The binder covers a patch of acylphosphatase where a loop carrying a phenylalanine runs into a helix bearing an arginine, with neighbouring strands and loops supplying polar and charged side chains. The binder is a nanobody (VHH), and residues are numbered sequentially along each chain, not by an antibody scheme. All structures and all shifts in binding described here are computed, and none has been checked by experiment.

Target sequence: MGKERVNFIIHGRVQGVFYRASAMEKAIELGLTGWVKNRLDKTVEVVAEGDKKQLDHLIEWCHIGPPDAYVTEVEVKWEPYIGEFKGFSVKYREN

Starting nanobody: QVQLVESGGGVVQPGRSLRLSCAASGFTFSLTAMGWYRQAPGKQRELVASISGRRGSTNYADSVKGRFTISRDNSKNTMYLQMNSLKPEDTAVYYCATDPPDDEPGTDKDHWGQGTQVTVSS

Modelled complex:
Amino acid sequence: MGKERVNFIIHGRVQGVFYRASAMEKAIELGLTGWVKNRLDKTVEVVAEGDKKQLDHLIEWCHIGPPDAYVTEVEVKWEPYIGEFKGFSVKYREN
Amino acid sequence: QVQLVESGGGVVQPGRSLRLSCAASGFTFSLTAMGWYRQAPGKQRELVASISGRRGSTNYADSVKGRFTISRDNSKNTMYLQMNSLKPEDTAVYYCATDPPDDEPGTDKDHWGQGTQVTVSS
């Protein structure tokens, strides 16, 4: 009903530091659904759906990340809610 | 080729301690962030603790803070998880893992070890 969707791209030293696993744990704590993945350009991409207040909290956390991350920019794009996710997952690249 | 081998699991009573080890090879261990995951039956695998390769910075799941300590010995290419004050809720298979970049072709077994069972029961 009041649910929203966001896609955001996290720049910095954000791969190889357990950023995706930490983001998943935070998103689940906030009751959000979606996924997180590494991109080939060394950024991290998150797609999340849920209440705007909780999405704002996730975006806020993503500016910090886990202890060994160094975040330089978070690009945020709000999108129409779809309701396509049942949980929150980490996406891994397959061969 | 990357190899990760966990050891140190077992069956213990609540309140006791265990120390897990992860022997690693096939990559530059001292530069690689490492972590411990656990998976109980019927539950999603969760990150329990991680340690950076550069500064040794650590991070813990809230459920284990103050009870578990992750460490590494770069001279032995080995990561450890000291688990104190164990509870029945800690019962799981424990896996050591790396967090590889997506631009490297890899498989799930190169990312994770085979696991070691920890059972905490009265």

At the start, binder residues A33, Y37, L47 and S50 surround target F18. D99 in CDR3 also lies against F18, hydrogen bonds to the target backbone from G16 to F18, and forms a salt bridge with target R20. Further along CDR3, D102 rests on target N38 and D103 pairs with target K42, while S52 and N59 in CDR2 meet target D68 and P67, respectively. Each candidate mutates the parent sequence, meaning the best nanobody so far.

Candidate 1 is R54→W in CDR2, and predicted affinity is essentially unchanged. The arginine sits near the like charge of target R13, whereas the tryptophan finds no lasting partner. Elsewhere, binder D102 gains a salt bridge to target R93, and D99 loses its hydrogen bond to target G16. Removing the apparent repulsion brings no net benefit, so the parent sequence stays.

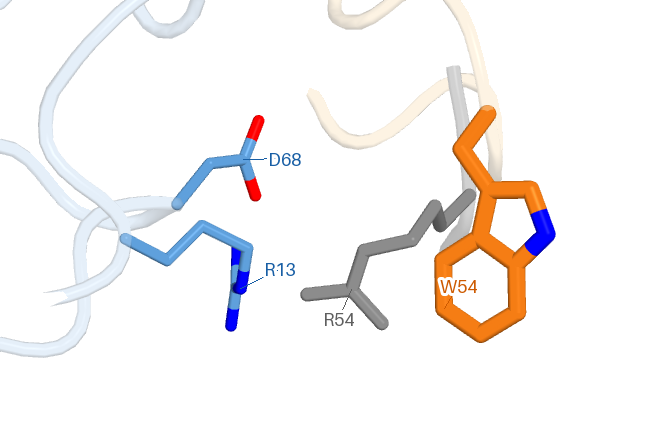
R54→W near target R13 and D68, with the old side chain gray, the new one orange and target residues blue. Here and below, any dashes link polar atoms that lie close in one sampled model; only those that persist from model to model count as bonds in the text.

Candidate 2, D110→I in CDR3, has much higher predicted affinity. The aspartate has no stable contact, but isoleucine lies against target R20, A21 and V90, and its backbone hydrogen bonds to target Y92. The framework also engages the target helix, with Y37 bonding to target S22 and Q44 to target E25. A branched hydrocarbon probably suits this largely nonpolar spot, where a carboxylate would be costly to strip of water. I110 is carried forward.

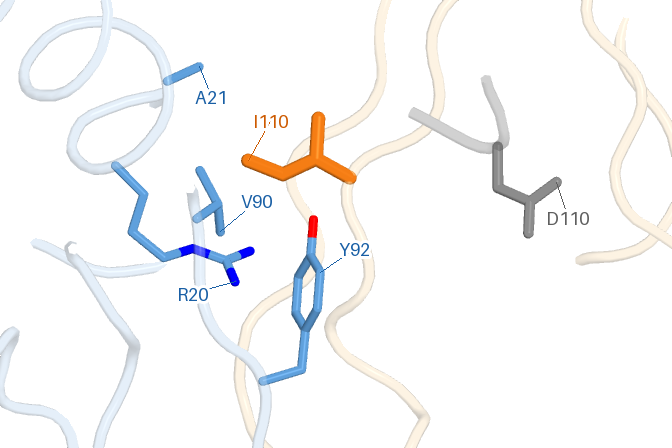
D110→I with target R20, A21, V90 and Y92, the old binder superimposed on the new pose.

With N59→K + D99→L + D102→Y + G106→W, spanning CDR2 and CDR3, candidate 3 is far lower in predicted affinity. It has no reliable docked position, so only the old contacts can be read. N59 bonds to target D68, D102 pairs with target R93, and G106 grazes that arginine. Leucine cannot reproduce the bonds from D99 to the target backbone and R20, a plausible cause that is not tested alone. The set is dropped.

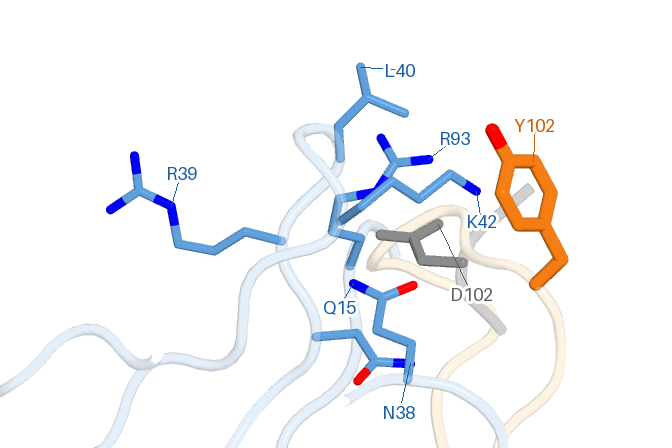
D102→Y among target Q15, N38, R39, L40, K42 and R93, the variant overlaid on the earlier pose.

Candidate 4 makes A97→M at the base of CDR3, and predicted affinity is lower. Methionine presses against target F18, which alanine only brushes, and CDR3 gains contacts with target N38, R39 and L40. However, binder Y37 loses its bond to target S22, and binder R45 its salt bridge to target E25. Extra bulk beside F18 may ease the framework away from the helix. A97 stays.

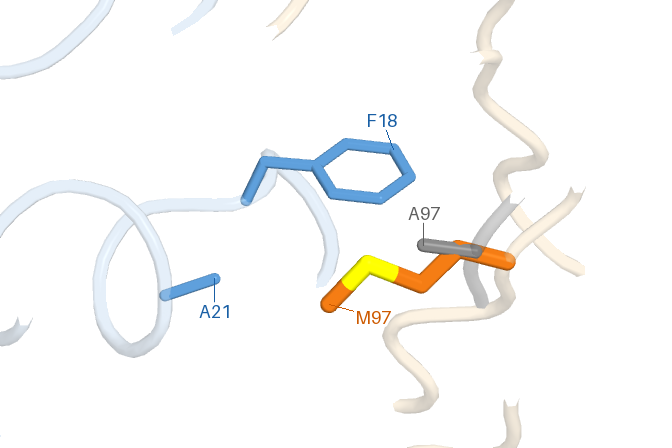
A97→M beside target F18 and A21.

Candidate 5 combines P101→Y + P105→Y + K109→F + I110→T in CDR3 and gives much lower predicted affinity. The binder can no longer be placed with confidence. In the parent sequence, P105 rests on target R93, K109 on target Y92, and I110 on the patch around target A21. Replacing the prolines may loosen the loop, and threonine offers less nonpolar surface than isoleucine, but these effects cannot be separated. None is kept.

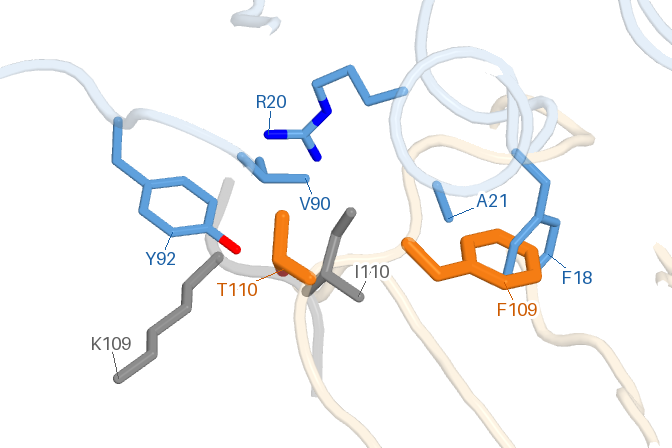
I110→T + K109→F with target F18, R20, A21, V90 and Y92, the variant overlaid on the earlier pose.

For candidate 6, T98→W + D102→E + D103→Q + D108→M in CDR3, predicted affinity is also far lower. W98 only skims target F18, as threonine does. The other mutations remove salt bridges from binder D102 to target R93, from D103 to target K42, and from D108 to target R20, although M108 keeps its backbone bond there. Framework bonds to target S22 and E25 go too. Lost charge pairing on this basic surface may contribute, and the parent sequence stands.

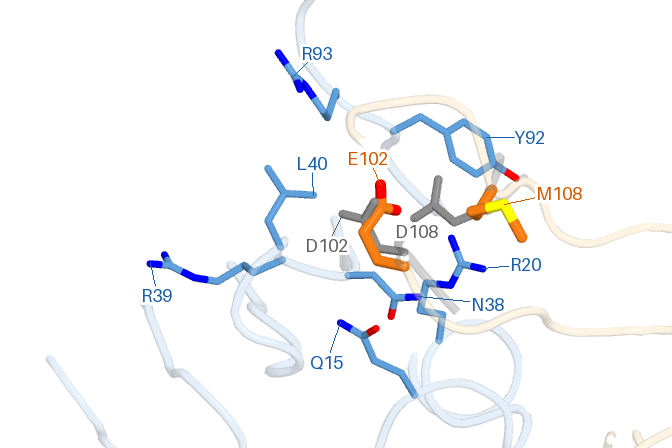
D102→E + D108→M with target Q15, R20, N38, R39, L40, Y92 and R93.

Candidate 7, T107→V + K109→Y in CDR3, comes out lower in predicted affinity. Neither residue at position 107 holds a contact, and tyrosine at 109 lies on target Y92 as lysine does. The contacts do not explain the decline, and the pair is set aside.

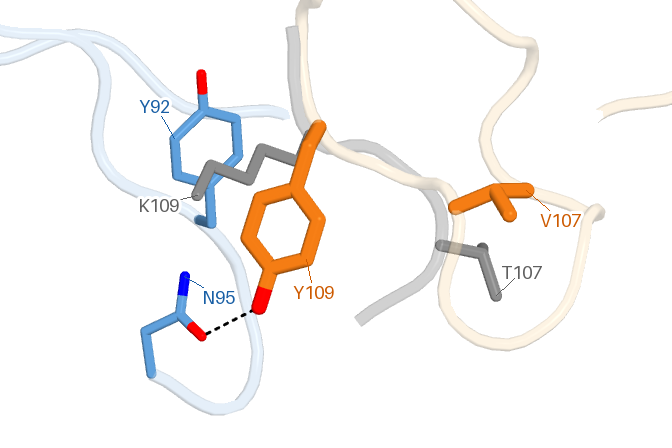
T107→V + K109→Y near target Y92 and N95.

Candidate 8 carries S57→T + D102→S + P105→E + K109→Y across CDR2 and CDR3, and predicted affinity is higher. S102 preserves the backbone bonds to target Q15 and K42 and settles against target L40, giving up the salt bridge to R93. T57 makes no lasting contact, E105 only grazes target R93, and Y109 lies on target Y92. Binder D103 loses its pairing with target K42, but new backbone bonds join P100 to target N38, and D103 and G106 to target R93. A better seated main chain may outweigh the lost charge pairs, though no single mutation can be credited. All four enter the parent sequence.

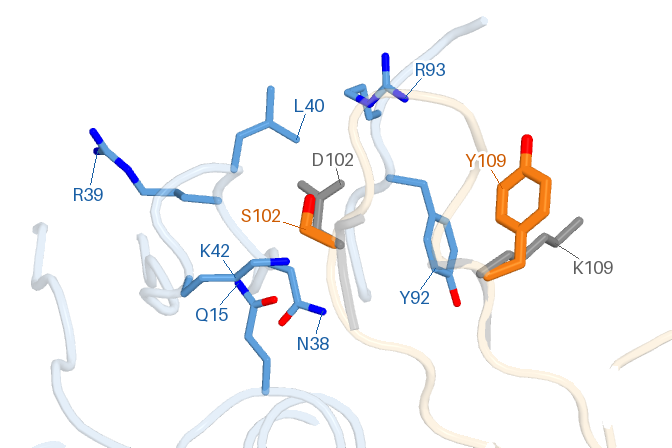
D102→S + K109→Y with target Q15, N38, L40, K42, Y92 and R93.

N59→L + S102→E + G106→I + Y109→W, in the same two loops, leaves candidate 9 with much lower predicted affinity. No trustworthy complex emerges. Leucine lacks the amide with which N59 bonds to target D68, and larger side chains at 102 and 106 could disturb the backbone bonds to target Q15, K42 and R93. The effect of tryptophan beside target Y92 is unknown. The candidate is discarded.

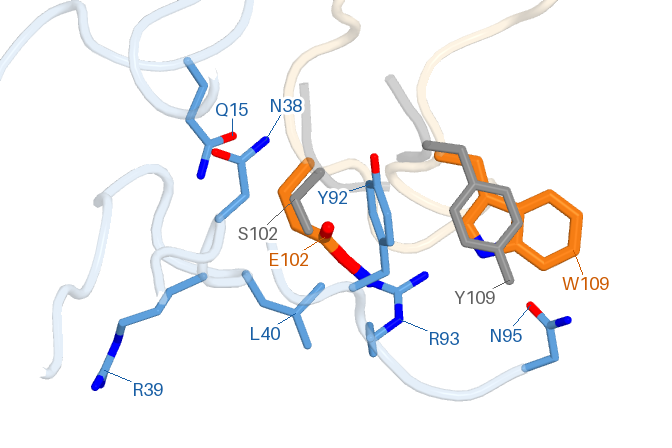
S102→E + Y109→W with target Q15, N38, R39, L40, Y92 and R93.

Candidate 10 introduces A33→I + T98→V + D99→L + I110→F in CDR1 and CDR3, and its predicted affinity is far lower. Its placement is too uncertain to assign contacts. As in candidate 3, leucine removes the carboxylate that ties position 99 to the target loop and R20. Added bulk at 33, beside target F18, or at 110, against target A21, could also interfere. The parent sequence is retained.

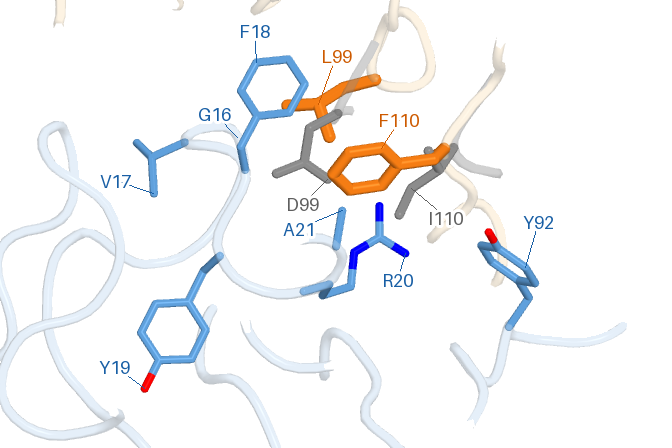
D99→L + I110→F with target G16 through A21 and Y92, the variant overlaid on the earlier pose.

In candidate 11, G35→A + S102→Y in CDR1 and CDR3, predicted affinity is much lower. Both new residues touch more of the target: A35 meets F18, and Y102 spreads over target N38, R39, L40 and R93. Yet position 102 loses its backbone bond to target K42, and binder Y37 and Q44 lose their bonds to the target helix. Local gains seem to come at the expense of overall fit, and neither mutation is adopted.

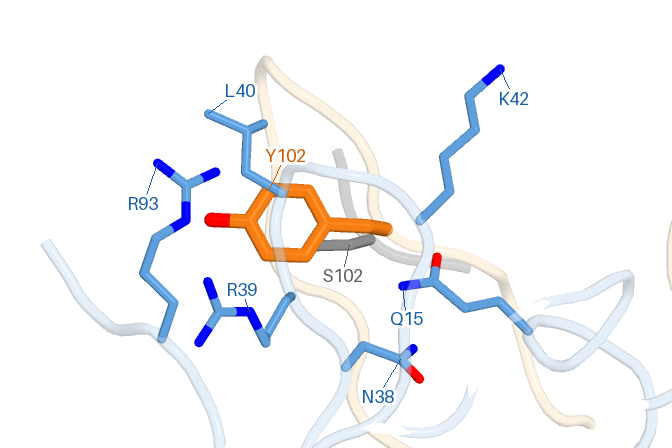
S102→Y among target Q15, N38, R39, L40, K42 and R93.

Candidate 12 tests S50→F + T98→V + S102→R + D108→S in CDR2 and CDR3, with far lower predicted affinity as the result. F50 reaches beyond target F18 to P66 and P67, while V98 drifts out of contact. R102 lies along target N38 to L40 without the backbone bond to K42, and S108 still bonds to target R20 but cannot pair with its charge. The binder shifts, losing framework bonds to target S22 and E25. Crowding and the missing salt bridge are both plausible causes, and the set is rejected.

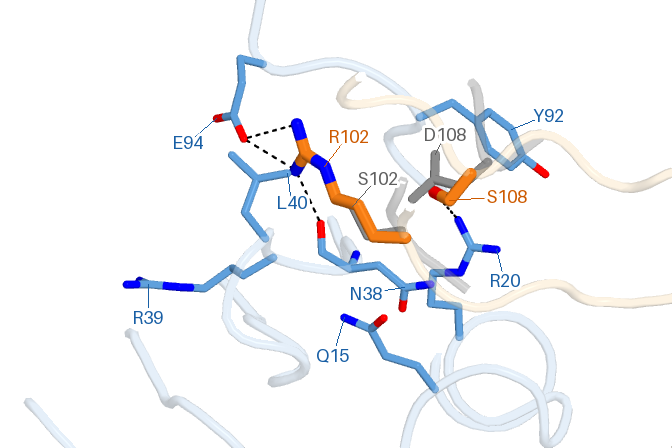
S102→R + D108→S with target Q15, R20, N38, R39, L40 and Y92.

Candidate 13 is P101→E in CDR3, and predicted affinity is much lower. Proline rests against target Q15, whereas the glutamate variant finds no dependable binding arrangement. Because proline restricts backbone rotation, its role may be to shape the loop between D99 and S102, although the added charge could also matter. P101 remains.

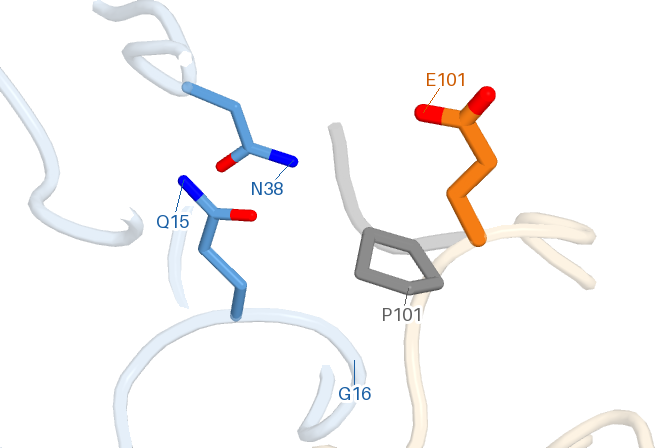
P101→E near target Q15, G16 and N38, the variant overlaid on the earlier pose.

Candidate 14, F29→D + T32→I in CDR1, shows higher predicted affinity. Neither position has a persistent target contact before or after, and the only gain is a hydrogen bond from binder S102 to target Q15. An indirect effect on loop shape is possible, but the contacts explain little. Both mutations join the parent sequence.

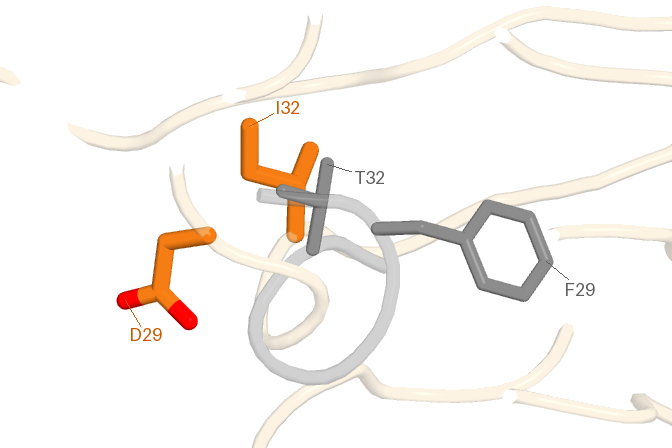
F29→D + T32→I, the old binder superimposed on the new pose, with no target residue near enough to draw.

With T107→V in CDR3, candidate 15 has about the same predicted affinity as the parent sequence. Valine reaches target Y92, where threonine makes no regular contact. This small nonpolar addition apparently counts for little, and T107 is kept.

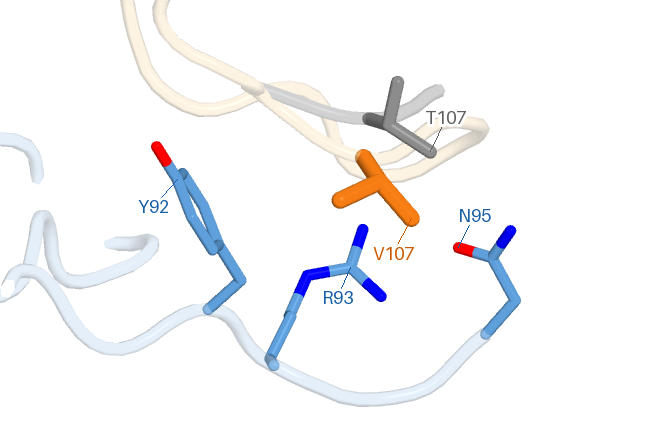
T107→V beside target Y92, R93 and N95.

Candidate 16 makes P100→D in CDR3, and predicted affinity is far lower. The proline backbone hydrogen bonds to target R20 and N38, whereas aspartate merely brushes R20. Binder L47 also comes off target F18, and R45 no longer rests on target E25. An acid near an arginine is not automatically useful: the ring probably holds the main chain where it can bond. P100 stays.

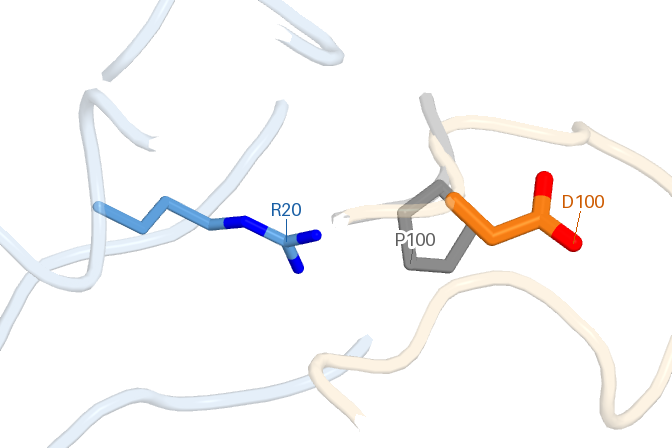
P100→D next to target R20.

For candidate 17, P101→D in CDR3, predicted affinity is lower. Proline touches the target only lightly in this parent sequence, while aspartate lies on target Q15 and bonds to the backbone of G16. Meanwhile, binder D99 loses its own bond to G16, and Q44 its bond to target E25. As with glutamate, lost rigidity or added charge may be responsible, and the mutation is not kept.

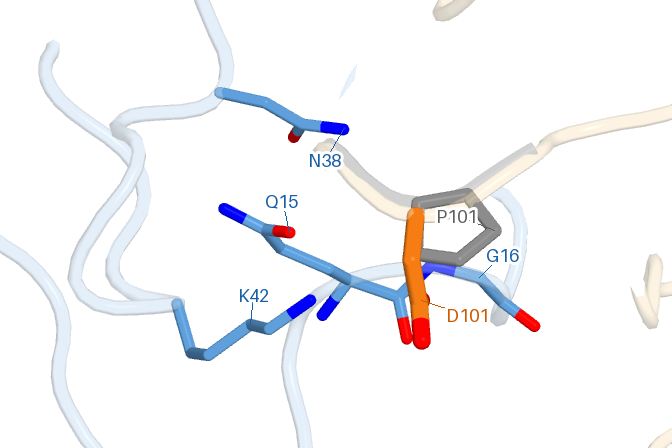
P101→D with target Q15, G16, N38 and K42.

The best design overall is candidate 14, which carries F29→D + T32→I + S57→T + D102→S + P105→E + K109→Y + D110→I. Its predicted affinity is much higher than that of the starting nanobody, and its interface is modelled with confidence.

Final nanobody: QVQLVESGGGVVQPGRSLRLSCAASGFTDSLIAMGWYRQAPGKQRELVASISGRRGTTNYADSVKGRFTISRDNSKNTMYLQMNSLKPEDTAVYYCATDPPSDEEGTDYIHWGQGTQVTVSS

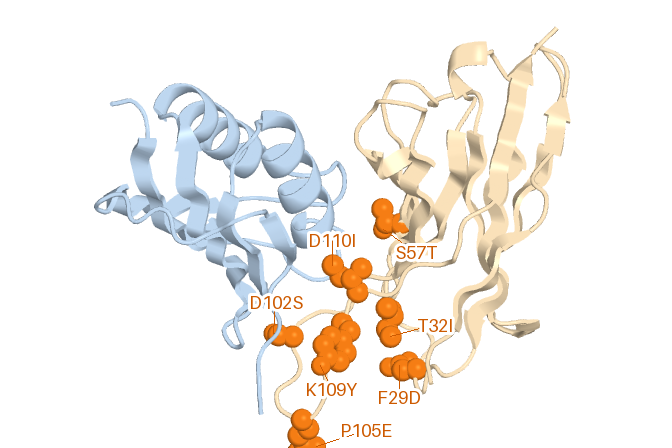
The whole final complex, with the target pale blue, the binder pale orange and side chains that differ from the start as orange spheres.

The predictions favor a binder that cups target F18 with A33, Y37, L47 and S50, and meets the target helix at S22 and E25 through the polar framework side chains Y37, Q44 and R45. The clearest gain comes from isoleucine at binder position 110, a nonpolar side chain against target R20, A21 and V90. Aspartates at binder 99 and 108 pair with target R20, with D99 also holding the target loop backbone, and binder N59 bonds to target D68. These three look worth preserving, although they are only ever replaced alongside other mutations.

In the rest of CDR3, the predictions favor prolines at 100 and 101 and a main chain able to bond to target Q15, R20, N38, K42 and R93. A small residue such as serine appears to suit binder 102, again on the evidence of combined mutations. The CDR1 pair D29 and I32 helps without steady contact. The changes to avoid are acids in place of those two prolines and, less certainly, extra bulk around target F18, large side chains at 102 and loss of the acids facing target R20. Added local contacts repeatedly accompany lower predicted affinity when the framework loses its hydrogen bonds to the target helix.